The binder covered a two-part surface on its target, a nonstructural protein: one face of a helix, and beside it a strand running into the loop at the end of the chain. Much of this patch was hydrophobic, with an arginine on the helix, a glutamate on the strand and an asparagine in the loop. The binder was a 124-residue nanobody (VHH), numbered here sequentially along the chain.

Target sequence: MVFGVYVVRDLKSTFMTPTVDQNDSTAARNFAHAVMKSDSVISSHKSDFELYKIATFDNETGSIVPLEVKELVVEGVNF

Starting nanobody: QVQLQESGGGLVQAGGSLRLSCAASEHTDSILILGWFRQAPGKEREFVAAIITIIDITYYADSVKGRFTISRDNAKRTQYLQMSSLKPEDTAVYYCAAGKVLRRYTKPENYDYWGQGTQVTVSS

Predicted starting complex, target first:
Amino acid sequence: MVFGVYVVRDLKSTFMTPTVDQNDSTAARNFAHAVMKSDSVISSHKSDFELYKIATFDNETGSIVPLEVKELVVEGVNF
Amino acid sequence: QVQLQESGGGLVQAGGSLRLSCAASEHTDSILILGWFRQAPGKEREFVAAIITIIDITYYADSVKGRFTISRDNAKRTQYLQMSSLKPEDTAVYYCAAGKVLRRYTKPENYDYWGQGTQVTVSS
């Protein structure tokens, strides 16, 4: 099965630790919940955060393949 | 490649109702936002309504809030715009749109797929 590798970017800082999700919709939903949760740095500064897909992961081969260009999935400002 | 097709437009009296439909040519799991825009003669294309697909939150332009409702049926690959209490100023070509990236929902340039448009005319 091929998964996506995602990072949250803090526009005021750097990229956060990557995570693996089944697809863009699942990653986007998890990010949306983090932005909407009332007691986190992401939710209080949501316009500073963006979600990117940076690679794919194949759990049958163990291969991680970087994308040629990081793909913006979600901007936090929409929440 | 997703293609969108609107239907349900037409001529209606002020105070009337219409329901616009927008069917997608194929299913895609990567669509994060659905929207409706409209363009009156001599004006820029303007935002009407949007729905964020992953959490089903809806947004409306102030001019239509309380009168229009955006919805969707994933099984039919169709989104809807229910328009009520129509006014002559609602006269425009209405376009449905879909985006793979969730950016500012009010900007037409942030949507990847567009329908051809359906005319809505509200007479006084």

The structures were all modeled, and every verdict on binding is a prediction drawn from the modeled interface, with nothing measured.

In the starting model, the nanobody's CDR1 and CDR2 covered target helix residues S25, A28, R29, A32 and M36, and CDR2 also reached N78 and F79 in the target loop. CDR3 ran along the target strand from L72 to E75, then gathered several backbone hydrogen bonds around N78. Each mutant was compared with the template, meaning the best design up to that point. Substitutions always refer to the nanobody.

Y105L, in CDR3, scored above the starting design and became the template. The tyrosine had offered target N78 only a backbone hydrogen bond, whereas leucine kept that bond and also packed against the asparagine. Binder L102 gave up its own contacts with N78, so the gain may reflect a better local fit more than added contact.

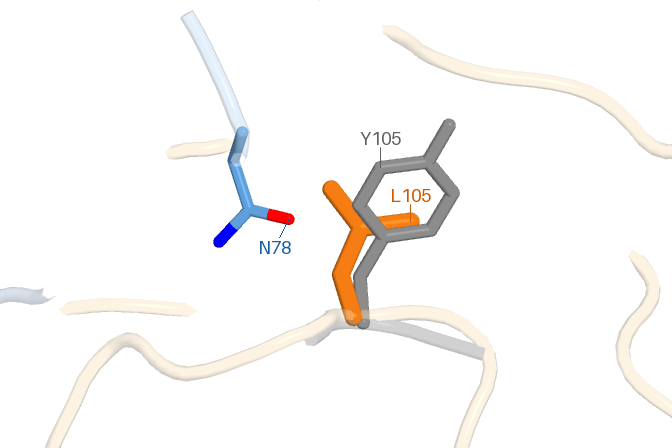
Y105L beside target N78, with the old side chain in gray, the new one in orange and target residues in blue, as in all the close-ups. Each close-up shows one of several predicted models, with close polar atoms joined by dashes; only those that persist from model to model count as bonds in the text.

L102N had a strongly negative predicted effect. This CDR3 leucine had paired its backbone with target V73 and E75 while its side chain lay against V74 and F79. With asparagine, the model could not place the nanobody reliably. The backbone could in principle make the same bonds, so the likely problem was a polar amide in a greasy site.

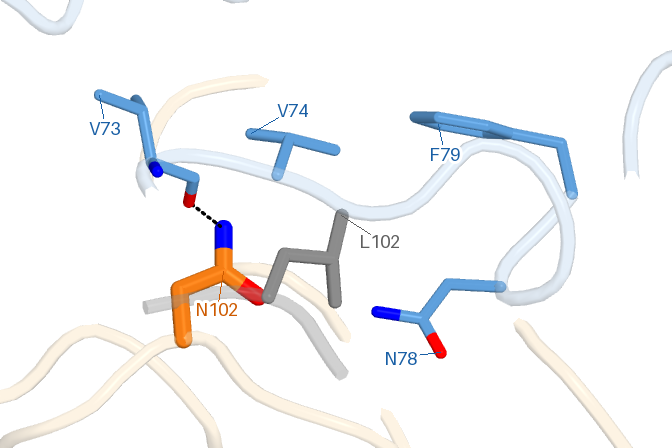
L102N with target V73, V74, N78 and F79.

R103N, at the next position, scored far below the template. Arginine had rested against target L72 and E75, formed a salt bridge with E75 and bonded to N78 through its backbone. The mutant had no dependable pose. Asparagine lacks both the reach and the charge for that arrangement, which probably explains the drop.

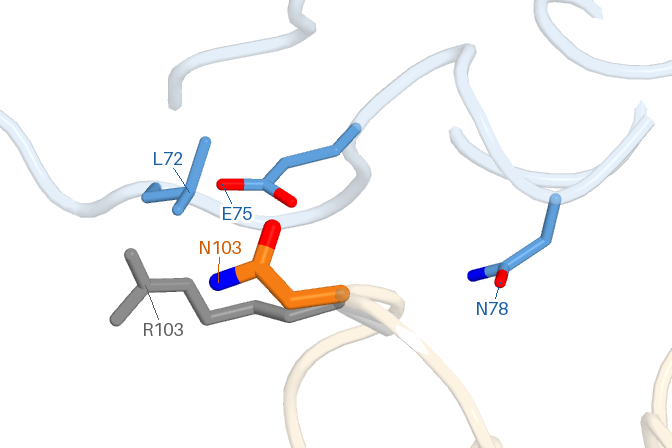
R103N, laid onto the earlier design's pose, with target L72, E75 and N78.

For Y59K in CDR2, the predicted effect was sharply negative. The tyrosine side chain had hydrogen-bonded to the backbone of target N78, and the lysine mutant gave no trustworthy complex. Lysine can donate hydrogen bonds too, but a flexible, charged chain may be a poor replacement for a hydroxyl held in place by a ring.

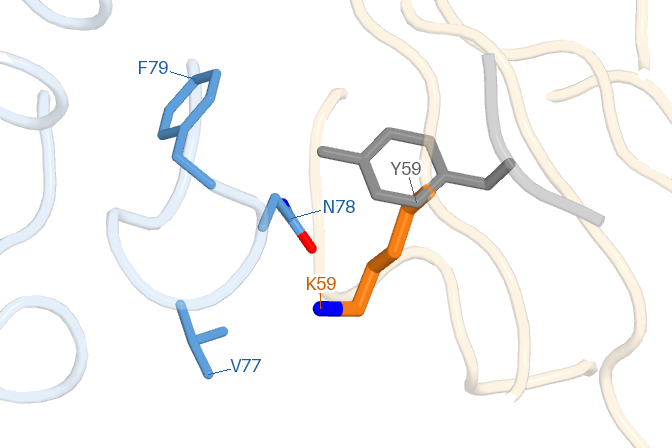
Y59K with target V77, N78 and F79.

I54V + I57R, both in CDR2, scored above the template, and the pair was carried forward. Valine covered the same target helix residues as isoleucine had, S25, A28 and R29. Arginine still lay against target M36, as the long hydrocarbon part of its side chain allows. The unchanged contacts did not explain the gain, and neither substitution could be credited alone.

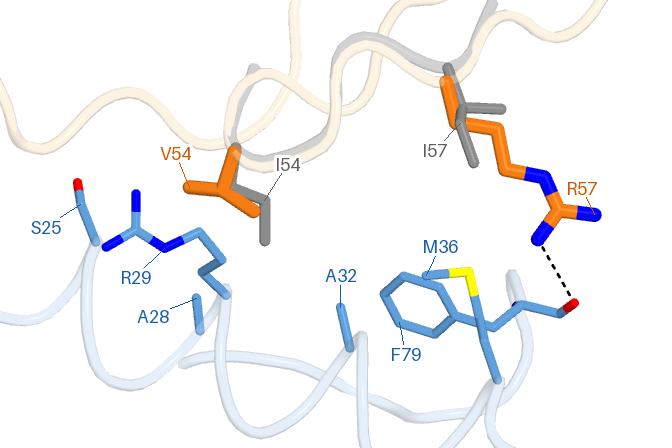
I54V + I57R with target S25, A28, R29, A32, M36 and F79.

V101W + L102M landed far below the template. In CDR3, V101 had sat against target L72 and V73, next to L102 on V74 and F79, and the double mutant could not be positioned with confidence. Both replacements were hydrophobic, so shape seems the likelier issue. Tryptophan may have crowded the strand, or methionine may have fitted less snugly than a branched leucine.

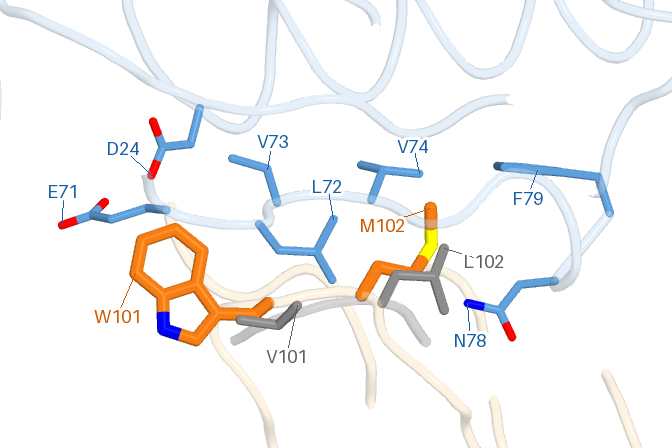
V101W + L102M with nearby target residues, including L72, V73, V74 and F79.

K107R scored level with the template and was not kept. Neither side chain at this CDR3 position made lasting contact with the target, and swapping one positive charge for another away from the interface gave little reason for a change.

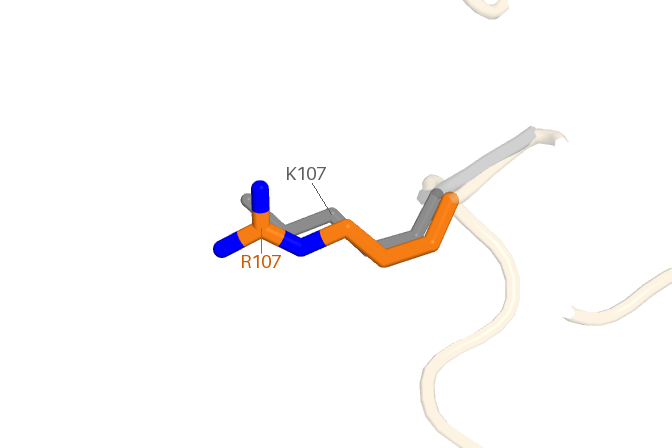
K107R, with no target residue close enough to be drawn.

The predicted effect of L105R was negative. Leucine had packed on target N78 and bonded to it through the binder backbone, while arginine instead made a side-chain bond to the N78 backbone. Binder L102 regained contact with N78, but Y59 lost its hydrogen bond there and R104 came off target V77, which it had been touching in the template. The long, charged side chain apparently disturbed more than it contributed.

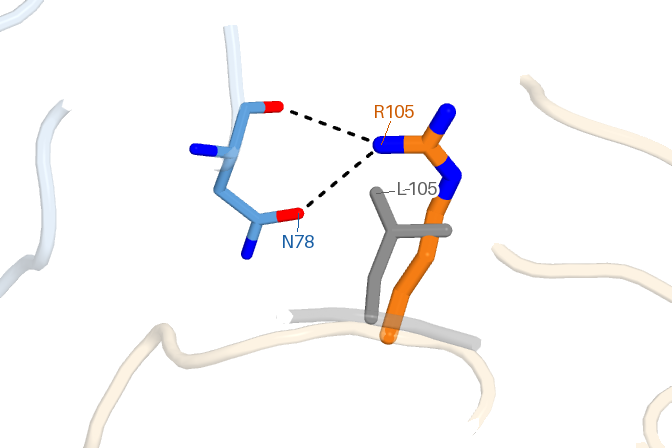
L105R beside target N78.

V54E scored well below the template. Valine had nestled against target S25, A28 and R29, and with glutamate no reliable binding pose emerged. A nearby arginine might seem to invite an acid, but both isoleucine and valine had served here as packing residues. Pressing a carboxylate against the helix probably cost more than any charge pairing could repay.

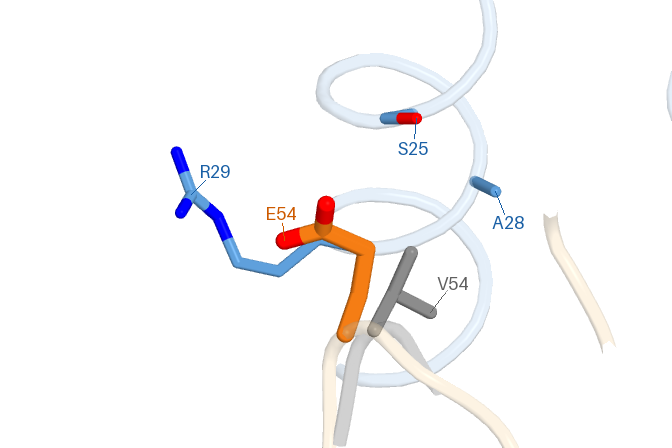
V54E with target S25, A28 and R29.

I33V, in CDR1, had a positive predicted effect and joined the template. Neither residue touched the target consistently, so the contacts offered no explanation. Removing one carbon might have let the neighboring loops settle differently, but that is only a guess.

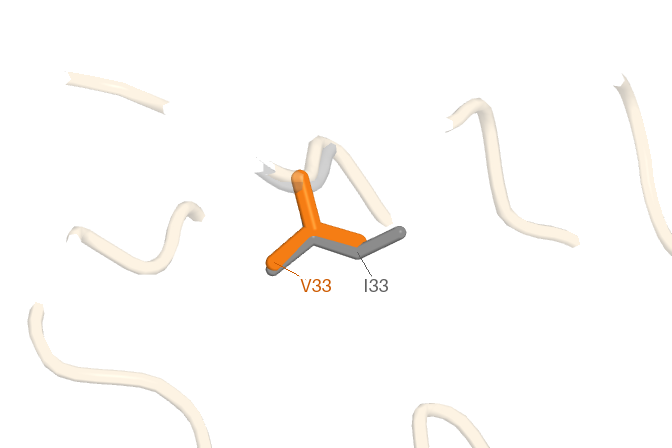
I33V, with no target residue within drawing range.

D29Y + L102N fell far below the template. Binder D29 in CDR1 had made a backbone hydrogen bond to target S25, and L102 had anchored CDR3 to the strand and F79. The mutant's placement was uncertain. Since L102N alone had already produced a similar result, it could account for the whole loss, and little could be learned about the tyrosine.

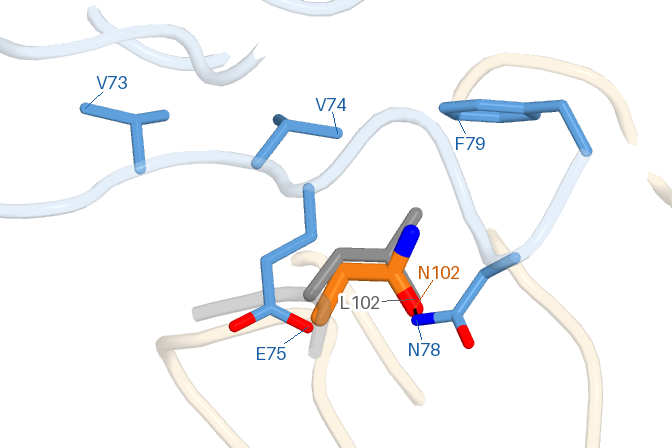
The L102N substitution with target V73, V74, E75, N78 and F79.

G99S scored above the template and was adopted. This position near the start of CDR3 had no persistent target contact before or after, so any benefit was presumably indirect. Serine allows fewer backbone conformations than glycine and may have steadied the stretch that met the target strand.

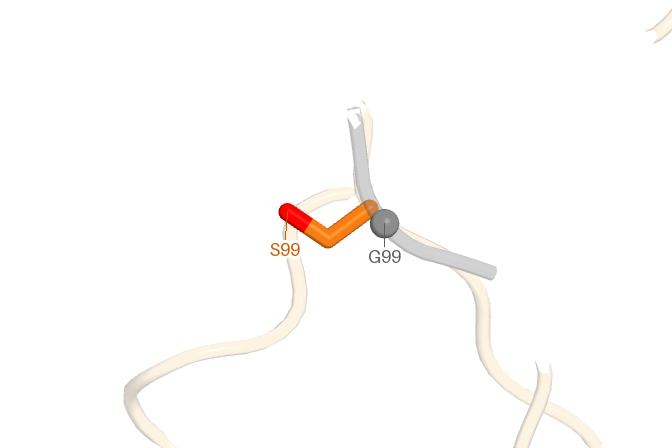
G99S, with no target residue near enough to show.

For S30A in CDR1, the predicted effect was neutral, and serine stayed. Both residues only grazed target S25, which suggests that the binder's hydroxyl was adding little to the interface.

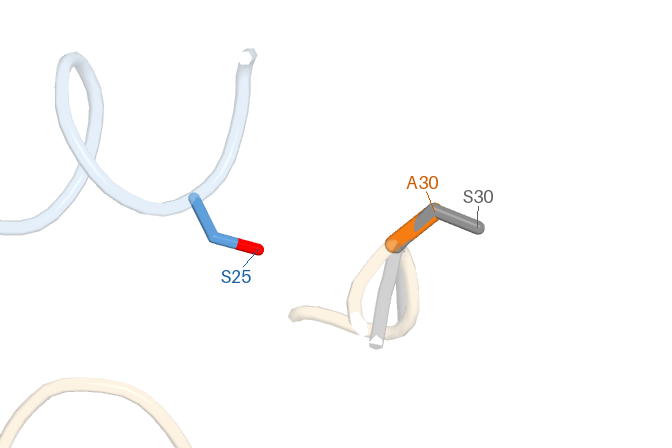
S30A beside target S25.

D29N scored about even with the template and was left out. The hydrogen bond to target S25 came from the binder backbone, and asparagine preserved it. The negative charge at this position therefore seemed dispensable.

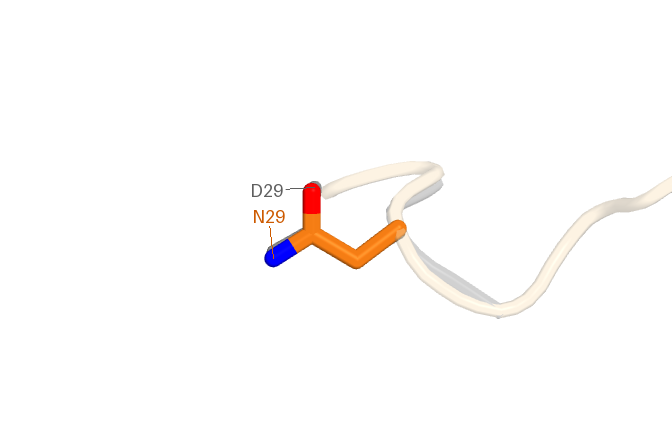
D29N, with no target residue drawn.

R103N, tried again on the updated template, had a large negative predicted effect. This time there was a pose to inspect. Asparagine still touched target E75 and kept the backbone bond to N78, but the salt bridge and the packing on L72 were gone. Binder L32 also lost target V73, while L102 picked up N78. This supported the inference that the arginine's length and charge mattered, since the backbone bond was not enough.

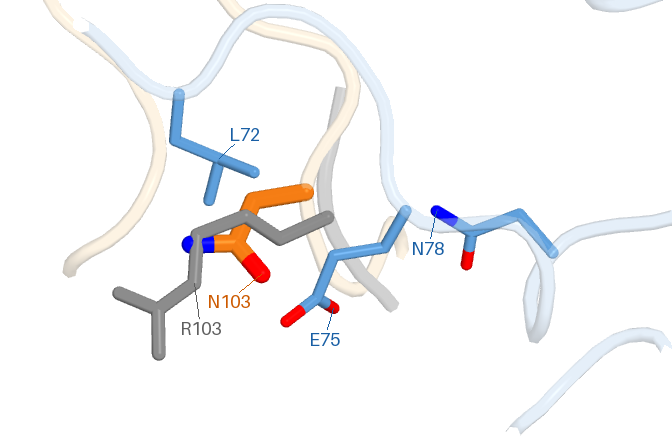
R103N with target L72, E75 and N78.

L32V + R104K scored far below the template. Binder L32 in CDR1 had spanned target A28 on the helix and V73 on the strand, and R104 in CDR3 had leaned on target V77. Although both substitutions were conservative, the model found no convincing complex. Valine may have been too short to bridge the two surfaces, or lysine may have covered V77 less well, and this mutant could not distinguish the two.

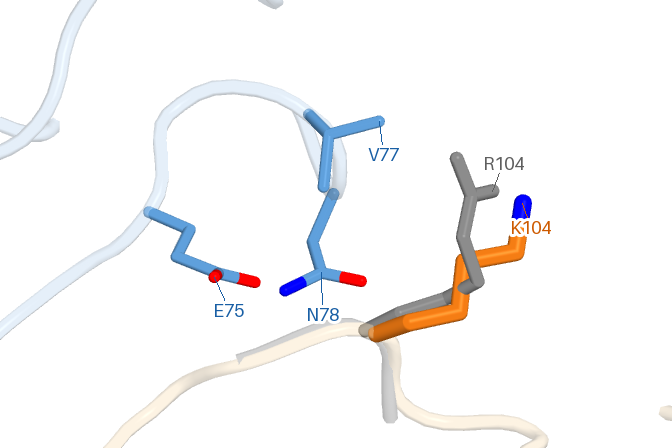
The R104K substitution with target E75, V77 and N78.

Y59L came in below the template. Leucine had no hydroxyl to bond with the backbone of target N78 and merely brushed that residue. Binder R57 gained packing on target F79, and R104 gained a backbone bond to E75, but these did not compensate. Together with the lysine result, this suggested that the site favored tyrosine's combination of a ring and a well-placed hydrogen-bonding group.

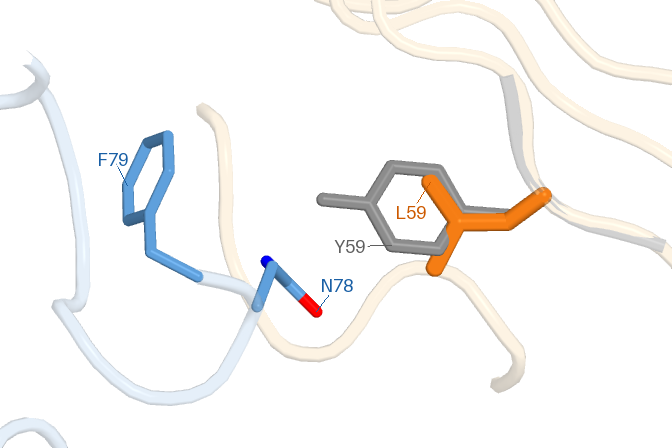
Y59L with target N78 and F79.

S30G had essentially no predicted effect and was not retained. Glycine skimmed target S25 much as serine and alanine had. Neighboring binder D29 lost its backbone bond to S25 without an evident penalty, so this edge of the interface probably carried little weight.

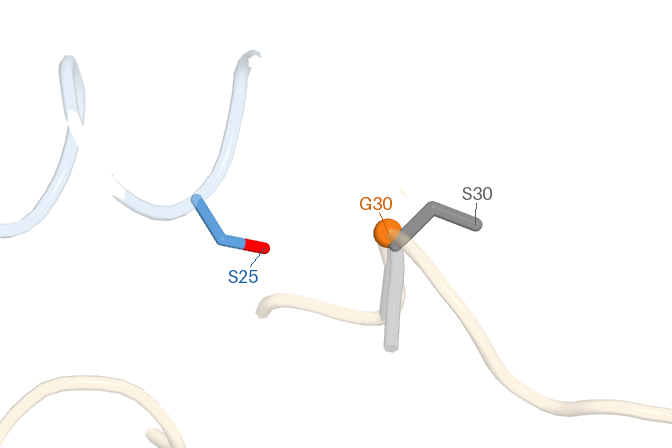
S30G beside target S25.

The predicted effect of V54I + L105S was strongly negative. Isoleucine touched target A28 and R29 but no longer S25. Serine kept the backbone bond to target N78 but lost leucine's packing, and binder L102 moved into contact with N78. Earlier templates had accommodated I54, which makes the serine a reasonable suspect, but neither substitution was tested alone.

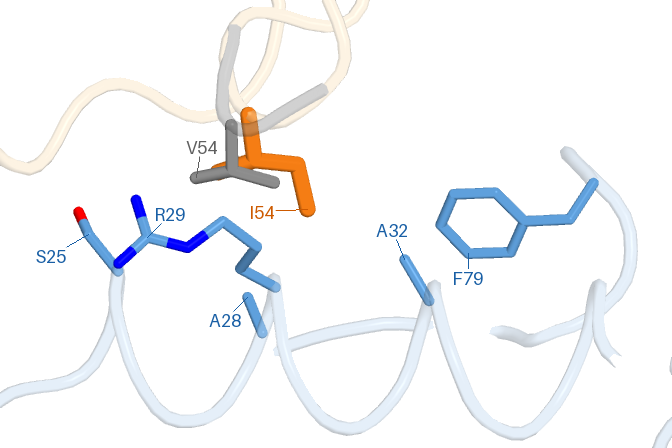
The V54I substitution with target S25, A28, R29, A32 and F79.

The best design overall was the template reached with G99S, carrying I33V + I54V + I57R + G99S + Y105L. It scored far above the starting nanobody, and its interface was predicted with confidence. In that model, binder R57 hydrogen-bonded to the backbone of target F79, and I55 covered M36 as well as A32 and F79.

Final nanobody: QVQLQESGGGLVQAGGSLRLSCAASEHTDSILVLGWFRQAPGKEREFVAAIITVIDRTYYADSVKGRFTISRDNAKRTQYLQMSSLKPEDTAVYYCAASKVLRRLTKPENYDYWGQGTQVTVSS

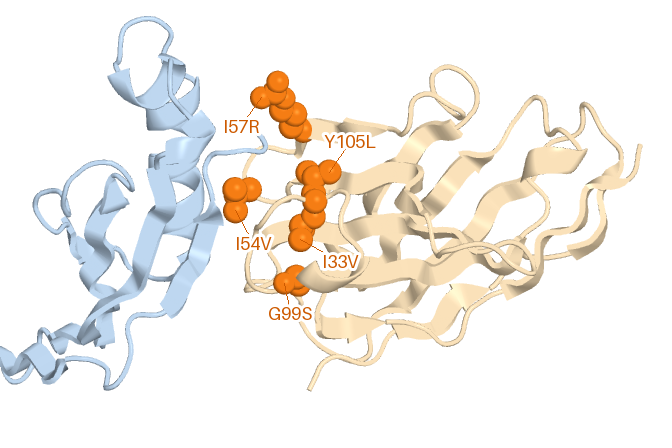
The whole final complex, with the target in pale blue, the binder in pale orange and the side chains that differ from the start as orange spheres.

For this target, the predictions favored a CDR3 that paired its backbone with the strand at V73 and E75. On the binder side, that meant leucine at 102 against target V74 and F79, and arginine at 103 to reach both L72 and the charge on E75. Around target N78, they favored tyrosine at binder position 59 for its hydrogen bond and leucine at 105 for packing. The target helix suited a small, branched hydrophobic residue at binder position 54, with I52 and I55 covering F79 nearby. Binder L32, V101 and R104 looked worth keeping, though each was changed only as part of a pair, and R57 likewise arrived with a partner.

The predictions argued against asparagine at binder positions 102 or 103, an acid at 54, lysine or leucine at 59, and arginine at 105. Positions 29, 30 and 107 tolerated mild substitutions without benefit. Valine at 33 and serine at 99 were favored without steady target contact, so the residues supporting the binding loops deserve attention too.